Designing a minibinder for a nitrate reductase molybdenum cofactor assembly chaperone

The target is a nitrate reductase molybdenum cofactor assembly chaperone from unclassified Cyanobacteriota.

Target sequence: MNTALNTASLPTRLSHLLDYPSHQTSELVQDTLIYLKDKHPNMVELFEPFAQTVATMSISELQEAYTRVFDFSQETALEIGWHLYGEDYSRGAFLAKMREALSTHGVPEAGELPDHMTTMLLLLEKQDPESNQALVETVMQPAVSKIVEGLVKKESPYLALITTIQQALKLYALGALESGGGRF

Starting binder sequence: MRRRRRREAREEVEELIEKIREAIENIEREEDYEKYLEYIIELRRRYGDLKENGEADEEEQIELKALIRELKEKIWRLQQRRKKRRRRR

Predicted structure:
């Protein structure tokens, strides 16, 4: 009863992989690699460099790499609204709109602002397809493209993970992935 | 032993929080902000140690994320200003 529903879980797996690294990160990576080999084999090549990174770096090294790009550098911030609007009033309006969407669908903010990529990936699992299409095409794809450019410049080990997220969003926009269609 | 180790770890986190609050107040000096990367790294690492030992809860994590967010966004504003000054490469 869950094979078609495994597509709906990919954004959640990617969201958890993008959390601050913990001792669970290595297991999450291996679970995701197995999932991709089974359900999205065409994405394995994109993801595999991140799996290799996690296998060879210490947790402390990965944590520092996370902070260096996602906390310290504005070019690679995970706050999607930052890339679209910066400090402008429009970001505040966007945050309010996203907060309402999260509340409506029961997605916790968990201490992040509502435009954080991890939170928005979780929202894709709960929101209707039409709203998700608009969110992916007009908001998430443009912002992720900027993050990818920044990670390339910095030669960050997180490039492969963000590139995998970028491809997942492209497949979603094309109707090749579904979200919210099933239960986990 | 465990009680003493817990007190020292908690005190180290509180000291880093105060350093970060001071950094937020003083960040107008642009050339100094690179050191704040180390404060963020250390705070996340030491707080992670507390959480792993069951000595920190979700409310504290939310507050820590908010503090880091305030500092990092001020750093980001400085980076944008420096980028505009340096011309594109």
């Amino acid at each position: 009863m869950n094979t078609a529903l495994n597509t709906a879980s990919l954004p959640t797996r990617l969201s958890h992989l993008l959390d601050y690294p913990s001792h669970q990160t290595s297991e999450l990576v291996q679970d995701t690699l197995i999932y991709l080999k089974d359900k999205h084999p065409n994405m394995v090549e994109l993801f595999e460099p991140f799996a290799q990174t996690v296998a060879t770096m210490s947790i402390s090294e990965l944590q520092e790499a996370y902070t260096r790009v996602f906390d310290f550098s504005q070019e690679t911030a995970l706050e999607i609204g930052w890339h679209l609007y910066g400090e402008d009033y429009s970001r505040g309006a966007f945050l309010a709109k996203m907060r309402e969407a999260l509340s409506t669908h029961g997605v916790p903010e968990a201490g992040e602002l509502p435009d954080h990529m991890t939170t928005m990936l979780l929202l894709l699992e709960k929101q209707d397809p039409e709203s998700n299409q608009a969110l992916v095409e007009t908001v998430m794809q443009p912002a992720v493209s900027k993050i990818v450019e920044g990670l390339v410049k910095k030669e960050s080990p997180y490039l492969a993970l963000i590139t995998t997220i970028q491809q997942a969003l492209k497949l979603y926009a094309l109707g090749a992935l579904e979200s919210g269609g099933g239960r986990f | 032993m465990r009680r003493r180790r817990r007190r020292e770890a908690r005190e180290e986190v509180e000291e880093l929080i105060e350093k970060i609050r001071e950094a937020i107040e003083n960040i107008e000096r642009e050339e100094d902000y690179e050191k704040y990367l180390e404060y963020i790294i250390e705070l996340r690492r030491r707080y992670g140690d507390l959480k792993e030992n069951g000595e920190a809860d979700e409310e504290e994590q939310i507050e820590l994320k908010a503090l880091i967010r305030e500092l990092k966004e001020k750093i980001w504003r400085l980076q944008q200003r420096r980028k505009k000054r340096r011309r594109r490469r």

All structures and effects described here are predictions, and none has been checked by experiment.

1. Q: What happens when the starting binder receives Arg45→Met in helix 2 and Gln80→Glu in helix 3? A: Predicted affinity increases. Arg45 only grazed the target's Tyr20, whereas Met45 hydrogen-bonds to it through its own backbone and lies against Ser60, Gln63 and Glu64. Glu80 keeps the hydrogen bond to the target's Gln74. The better-seated methionine is a plausible cause, though neither mutation is tried alone. This mutant becomes the template, the running best on which further mutations are made.

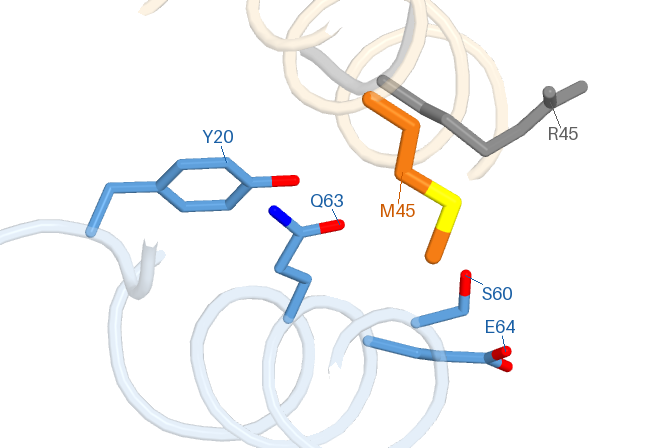
Arg45→Met with target Tyr20, Ser60, Gln63 and Glu64; close-ups show old side chains in gray, new ones in orange and target residues in blue. Only one of the repeated predictions is pictured each time, with dashes for its possible hydrogen bonds; the description keeps to bonds found in a majority of the models.

2. Q: How does the binder respond to Ile41→Leu and Glu52→Lys in helix 2, plus Lys65→Glu in helix 3? A: Predicted affinity is about the same, so the template stays. Leu41 still meets the target's Glu64 and Thr67, but not Arg68 or Phe72. The charge reversals cost contact with its His23, a salt bridge to Glu112 and a hydrogen bond to Ala110. New hydrogen bonds from binder Trp76 and Gln79 may compensate.

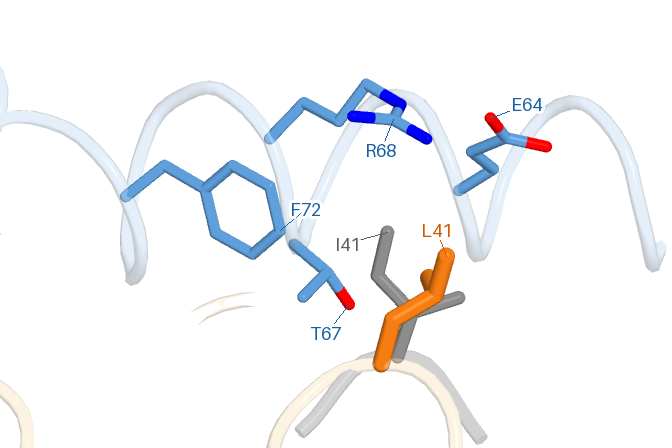
Ile41→Leu with target Glu64, Thr67, Arg68 and Phe72.

3. Q: What follows from Arg44→Met in helix 2, with Trp76→Glu and Glu80→Asn in helix 3? A: The mutant is far less likely to bind, by the model, and cannot be placed reliably. In the template, Arg44 pairs with the target's Asp71, while Trp76 hydrogen-bonds to that residue's backbone and rests against Ser73, Gln74, Ala77 and Trp82. Methionine has no charge for that pairing, and glutamate puts a small acid where a broad ring was. Either could explain the loss.

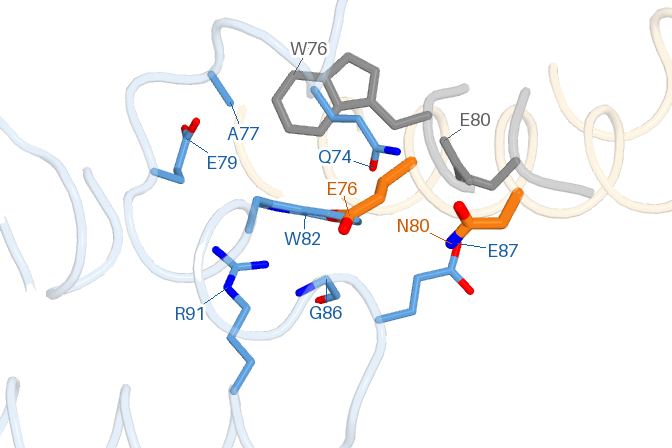
Trp76→Glu and Glu80→Asn laid onto the template's pose, with target Gln74, Ala77, Glu79 and Trp82.

4. Q: What do Glu38→Asn in helix 2 and Lys72→Arg in helix 3 do? A: The predicted effect is neutral, and neither is kept. Arg72 preserves the lysine's salt bridges to the target's Asp71 and Glu79. Uncharged Asn38 gives up the bridge to its Arg68, which therefore seems dispensable.

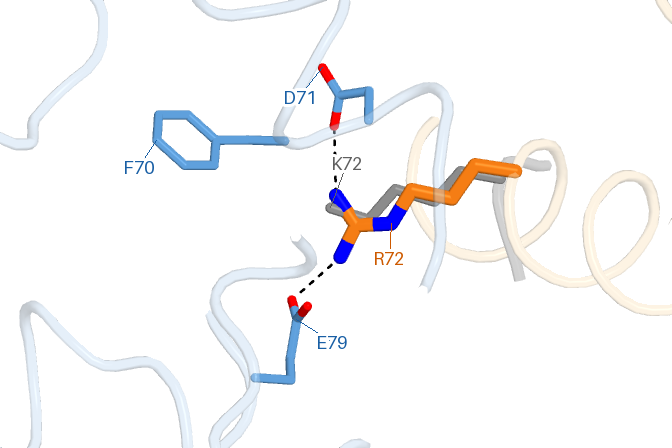
Lys72→Arg with target Phe70, Asp71 and Glu79.

5. Q: How does Arg44→Trp fare alongside the helix 3 mutations Glu73→Ala and Trp76→Lys? A: Predicted affinity decreases sharply, and no dependable complex emerges. Trp44 cannot form a salt bridge with the target's Asp71, Ala73 lacks the carboxylate that engaged its Trp82 and Arg91, and Lys76 offers no aromatic surface. As in mutant 3, binder positions 44 and 76 change together, so their effects cannot be separated.

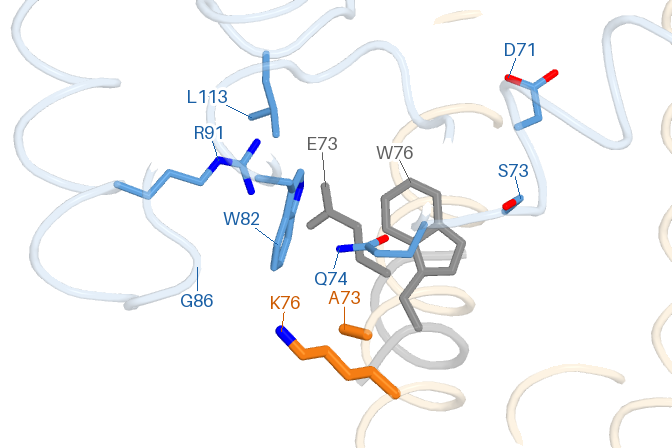
Trp76→Lys and Glu73→Ala with target Asp71, Gln74, Trp82 and Arg91.

6. Q: What comes of Glu38→Ile and Ile41→Val in helix 2? A: The pair underperforms in silico and is dropped. Ile38 has no lasting target contact, and the shorter Val41 reaches the target's Thr67 and Phe72 but not Glu64 or Arg68. Binder Met45 also loses its hold on target Tyr20 and Ser60. Since mutant 4 tolerates losing Glu38, the smaller valine or the poorly buried isoleucine may be responsible.

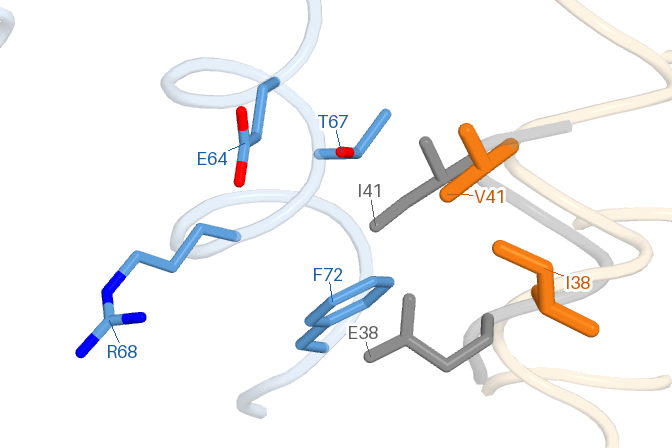
Ile41→Val and Glu38→Ile with target Glu64, Thr67, Arg68 and Phe72.

7. Q: And Glu38→Gln with Ile40→Val, on the same helix? A: Predicted affinity hardly moves, leaving the template in place. Gln38 lets go of the target's Arg68, but binder Glu34 takes over the salt bridge. Val40 stays against the target's Thr67 and trades Asp71 for Phe72, suggesting some latitude in side-chain size here.

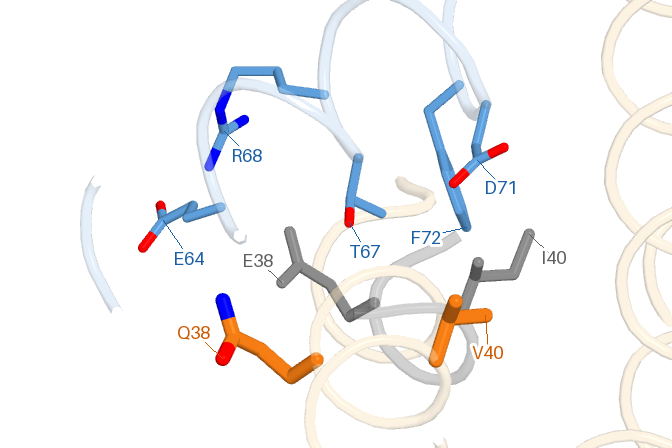
Ile40→Val and Glu38→Gln with target Thr67, Arg68, Asp71 and Phe72.

8. Q: What is the effect of Ile68→Leu and Glu73→Lys in helix 3? A: They are computed to be unfavorable and are discarded. Leu68, like the isoleucine, merely brushes the target's Asp71. Lys73 forfeits the hydrogen bond to its Trp82 and the salt bridge to Arg91. Mutant 4 loses those bonds without penalty, so the trouble may instead be a positive charge near that arginine.

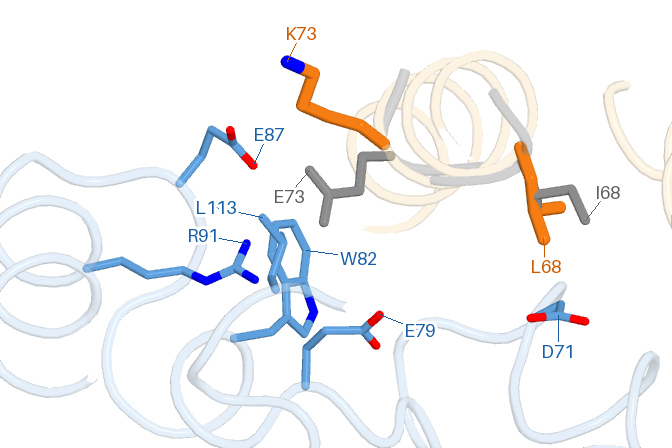
Glu73→Lys and Ile68→Leu with target Asp71, Trp82, Glu87 and Arg91.

9. Q: How do Leu37→Phe in helix 2 and Trp76→Tyr in helix 3 compare with the template? A: The predicted effect is negative, so both are set aside. Phe37 adds the target's Thr67 and Arg68 to its Phe72 contact, and Tyr76 keeps the tryptophan's partners while gaining a hydrogen bond to the Phe70 backbone. These contacts do not explain the decline, although binder Ile41 does lose touch with target Arg68 and Phe72.

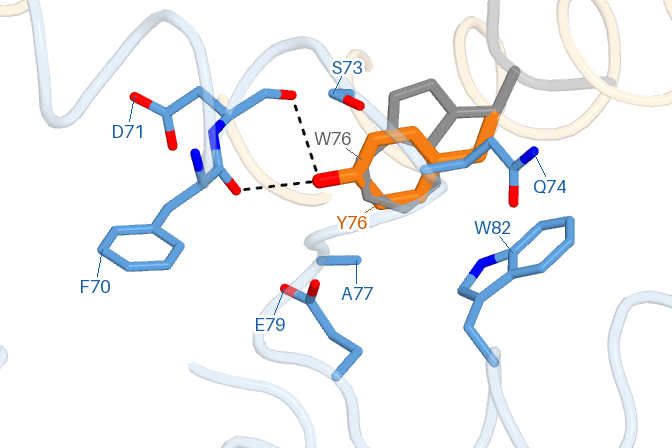
Trp76→Tyr with target Phe70, Asp71, Gln74 and Trp82.

10. Q: Do Arg77→Tyr and Lys83→Gly in helix 3 make a difference? A: The mutant matches the template in silico and does not replace it. Tyr77 leans on the target's Glu87 as the arginine did, and neither lysine nor glycine at 83 holds a steady contact. Both positions appear peripheral.

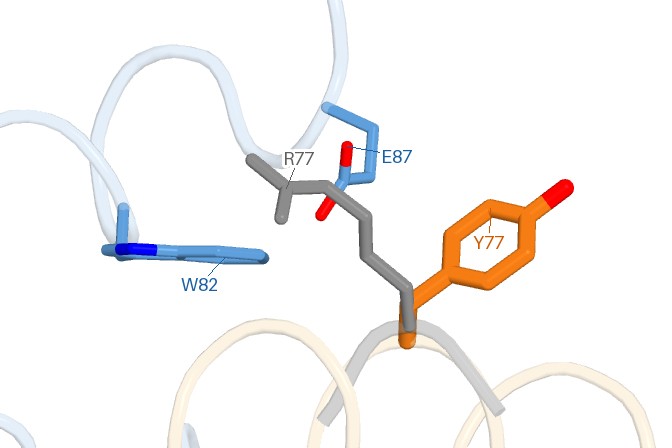
Arg77→Tyr with target Trp82 and Glu87.

11. Q: What about Ile40→Leu in helix 2 and Ala56→Leu in a binder loop? A: They are computed to be neutral and are not retained. Leu40 adds the target's Phe72 to existing contacts with Thr67 and Asp71, but binder Ile41 loses Phe72, perhaps canceling the gain. Position 56 makes no lasting target contact with either residue.

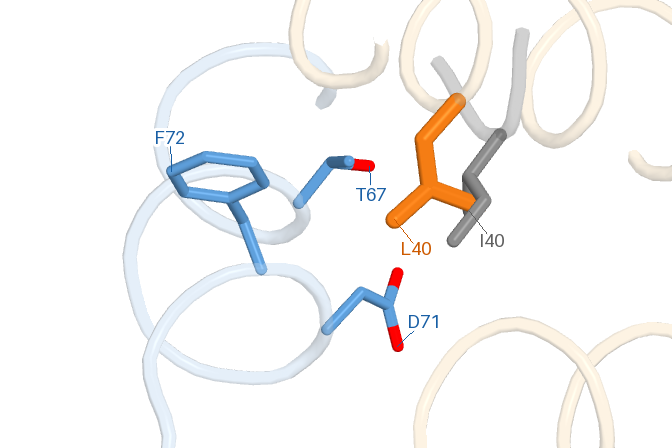
Ile40→Leu with target Thr67, Asp71 and Phe72.

12. Q: What results from Arg44→Lys in helix 2, with Ile68→Phe and Lys72→Ser in helix 3? A: This mutant outperforms the template in silico and succeeds it. Lys44 retains the target's Tyr20 and the salt bridge to Asp71. Ser72 exchanges bridges to the target's Asp71 and Glu79 for a hydrogen bond to the Asp71 backbone, while Phe68 has no stable target contact. Binder Ile40 and Ile75 now both touch target Phe72. A closer fit around Asp71 and Phe72 may underlie the gain, but no single mutation can be credited.

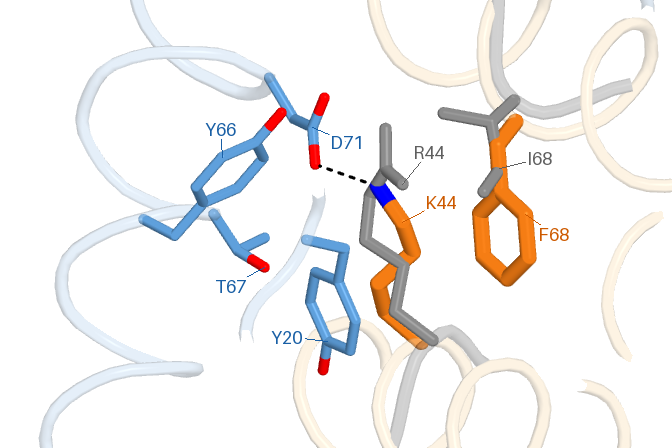
Arg44→Lys and Ile68→Phe with target Tyr20, Tyr66, Thr67 and Asp71.

13. Q: How does the new template take Glu34→Met and Glu38→Asp in helix 2, plus Arg77→Met in helix 3? A: Predicted affinity is essentially unchanged, and the template stands. The salt bridge to the target's Arg68 passes from position 34 to Asp38, so either site seems able to supply the acid. Neither methionine settles against the target.

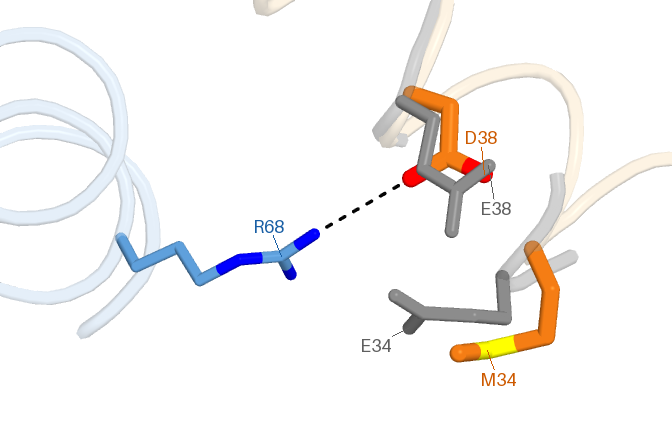
Glu38→Asp and Glu34→Met with target Arg68.

14. Q: Where do Ile41→Arg and Glu52→Tyr in helix 2 lead? A: By the model, the mutant is less likely to bind, and it is not kept. Arg41 still touches the target's Glu64, Thr67 and Phe72, but Arg68 loses both this contact and its bridge to binder Glu34, possibly through charge repulsion. Tyr52 replaces hydrogen bonds to the target's His23 with one to the Tyr20 backbone.

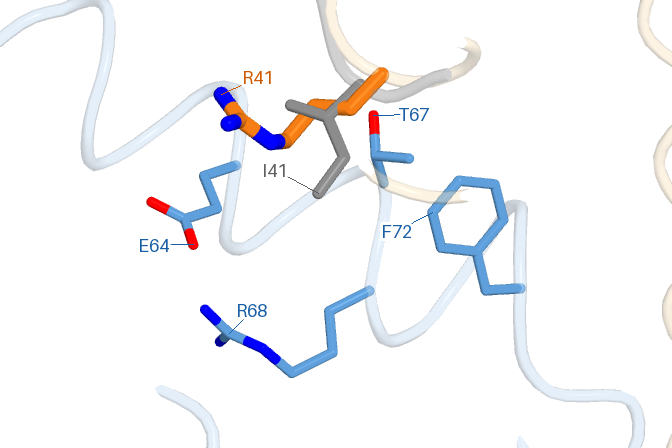
Ile41→Arg with target Glu64, Thr67, Arg68 and Phe72.

15. Q: What if Lys44→Arg is combined with Gly48→Val in helix 2? A: Predicted affinity decreases, and the template is unchanged. Arg44 contacts the target's Tyr20 and Asp71 just as lysine did. Val48 presses on Tyr20, which glycine only skimmed, and binder Met45 loses its hydrogen bond there. Crowding is a possible cause, though a preference for lysine at 44 cannot be excluded.

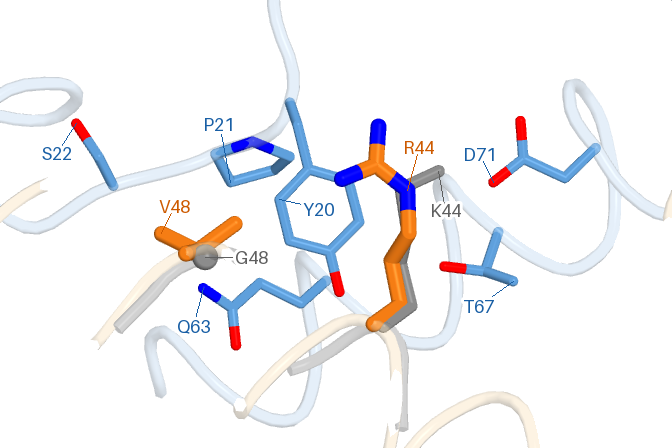
Lys44→Arg and Gly48→Val with target Tyr20, Ser22 and Asp71.

16. Q: What do Tyr33→Leu, Lys44→Thr and Met45→Phe do to helix 2's grip? A: They are computed to be strongly unfavorable, leaving no trustworthy binding arrangement. Tyr33 had no steady target contact to lose. Short, neutral Thr44 cannot form the salt bridge to the target's Asp71, and rigid Phe45 may fit poorly where methionine lay against its Ser60 and Gln63. Trp76 is intact here, which strengthens the suspicion that charge at 44 matters.

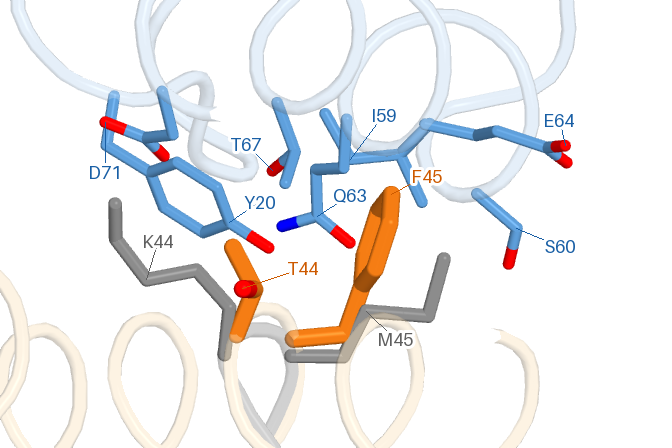
Met45→Phe and Lys44→Thr laid onto the template's pose, with target Tyr20, Ser60, Gln63 and Asp71.

The best design overall is mutant 12, carrying Arg44→Lys, Arg45→Met, Ile68→Phe, Lys72→Ser and Gln80→Glu. It outperforms the starting binder in silico, and its interface is predicted with confidence.

Final binder sequence: MRRRRRREAREEVEELIEKIREAIENIEREEDYEKYLEYIIELKMRYGDLKENGEADEEEQIELKALFRELSEKIWRLQERRKKRRRRR

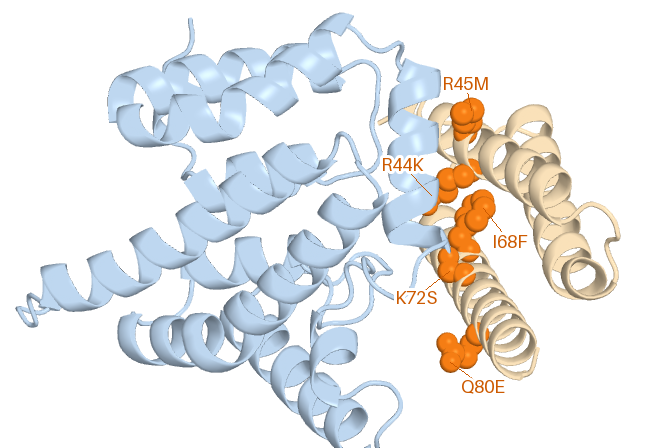
The whole final complex, with the target pale blue, the binder pale orange and side chains that differ from the start as orange spheres.

The predictions favor a binder whose helices 2 and 3 gather around the target's Asp71 and Phe72. On helix 2, they favor a long, positive side chain at 44 for Asp71, methionine at 45 beside Tyr20, Ser60 and Gln63, and aliphatic residues at 37, 40 and 41 against Phe72. On helix 3, they favor tryptophan at 76, spanning the target's Ser73, Gln74, Ala77 and Trp82, with Ile75 against Phe72 and a serine at 72 that can hydrogen-bond to the Asp71 backbone. Binder positions 34, 38, 56, 77 and 83 look more forgiving.

The predictions chiefly disfavor an uncharged residue at binder position 44 or a charged one at 76. Smaller losses accompany valine or arginine at 41, valine at 48, lysine at 73, and Phe37 with Tyr76. Every mutation was tried with others, so each of these preferences remains an inference.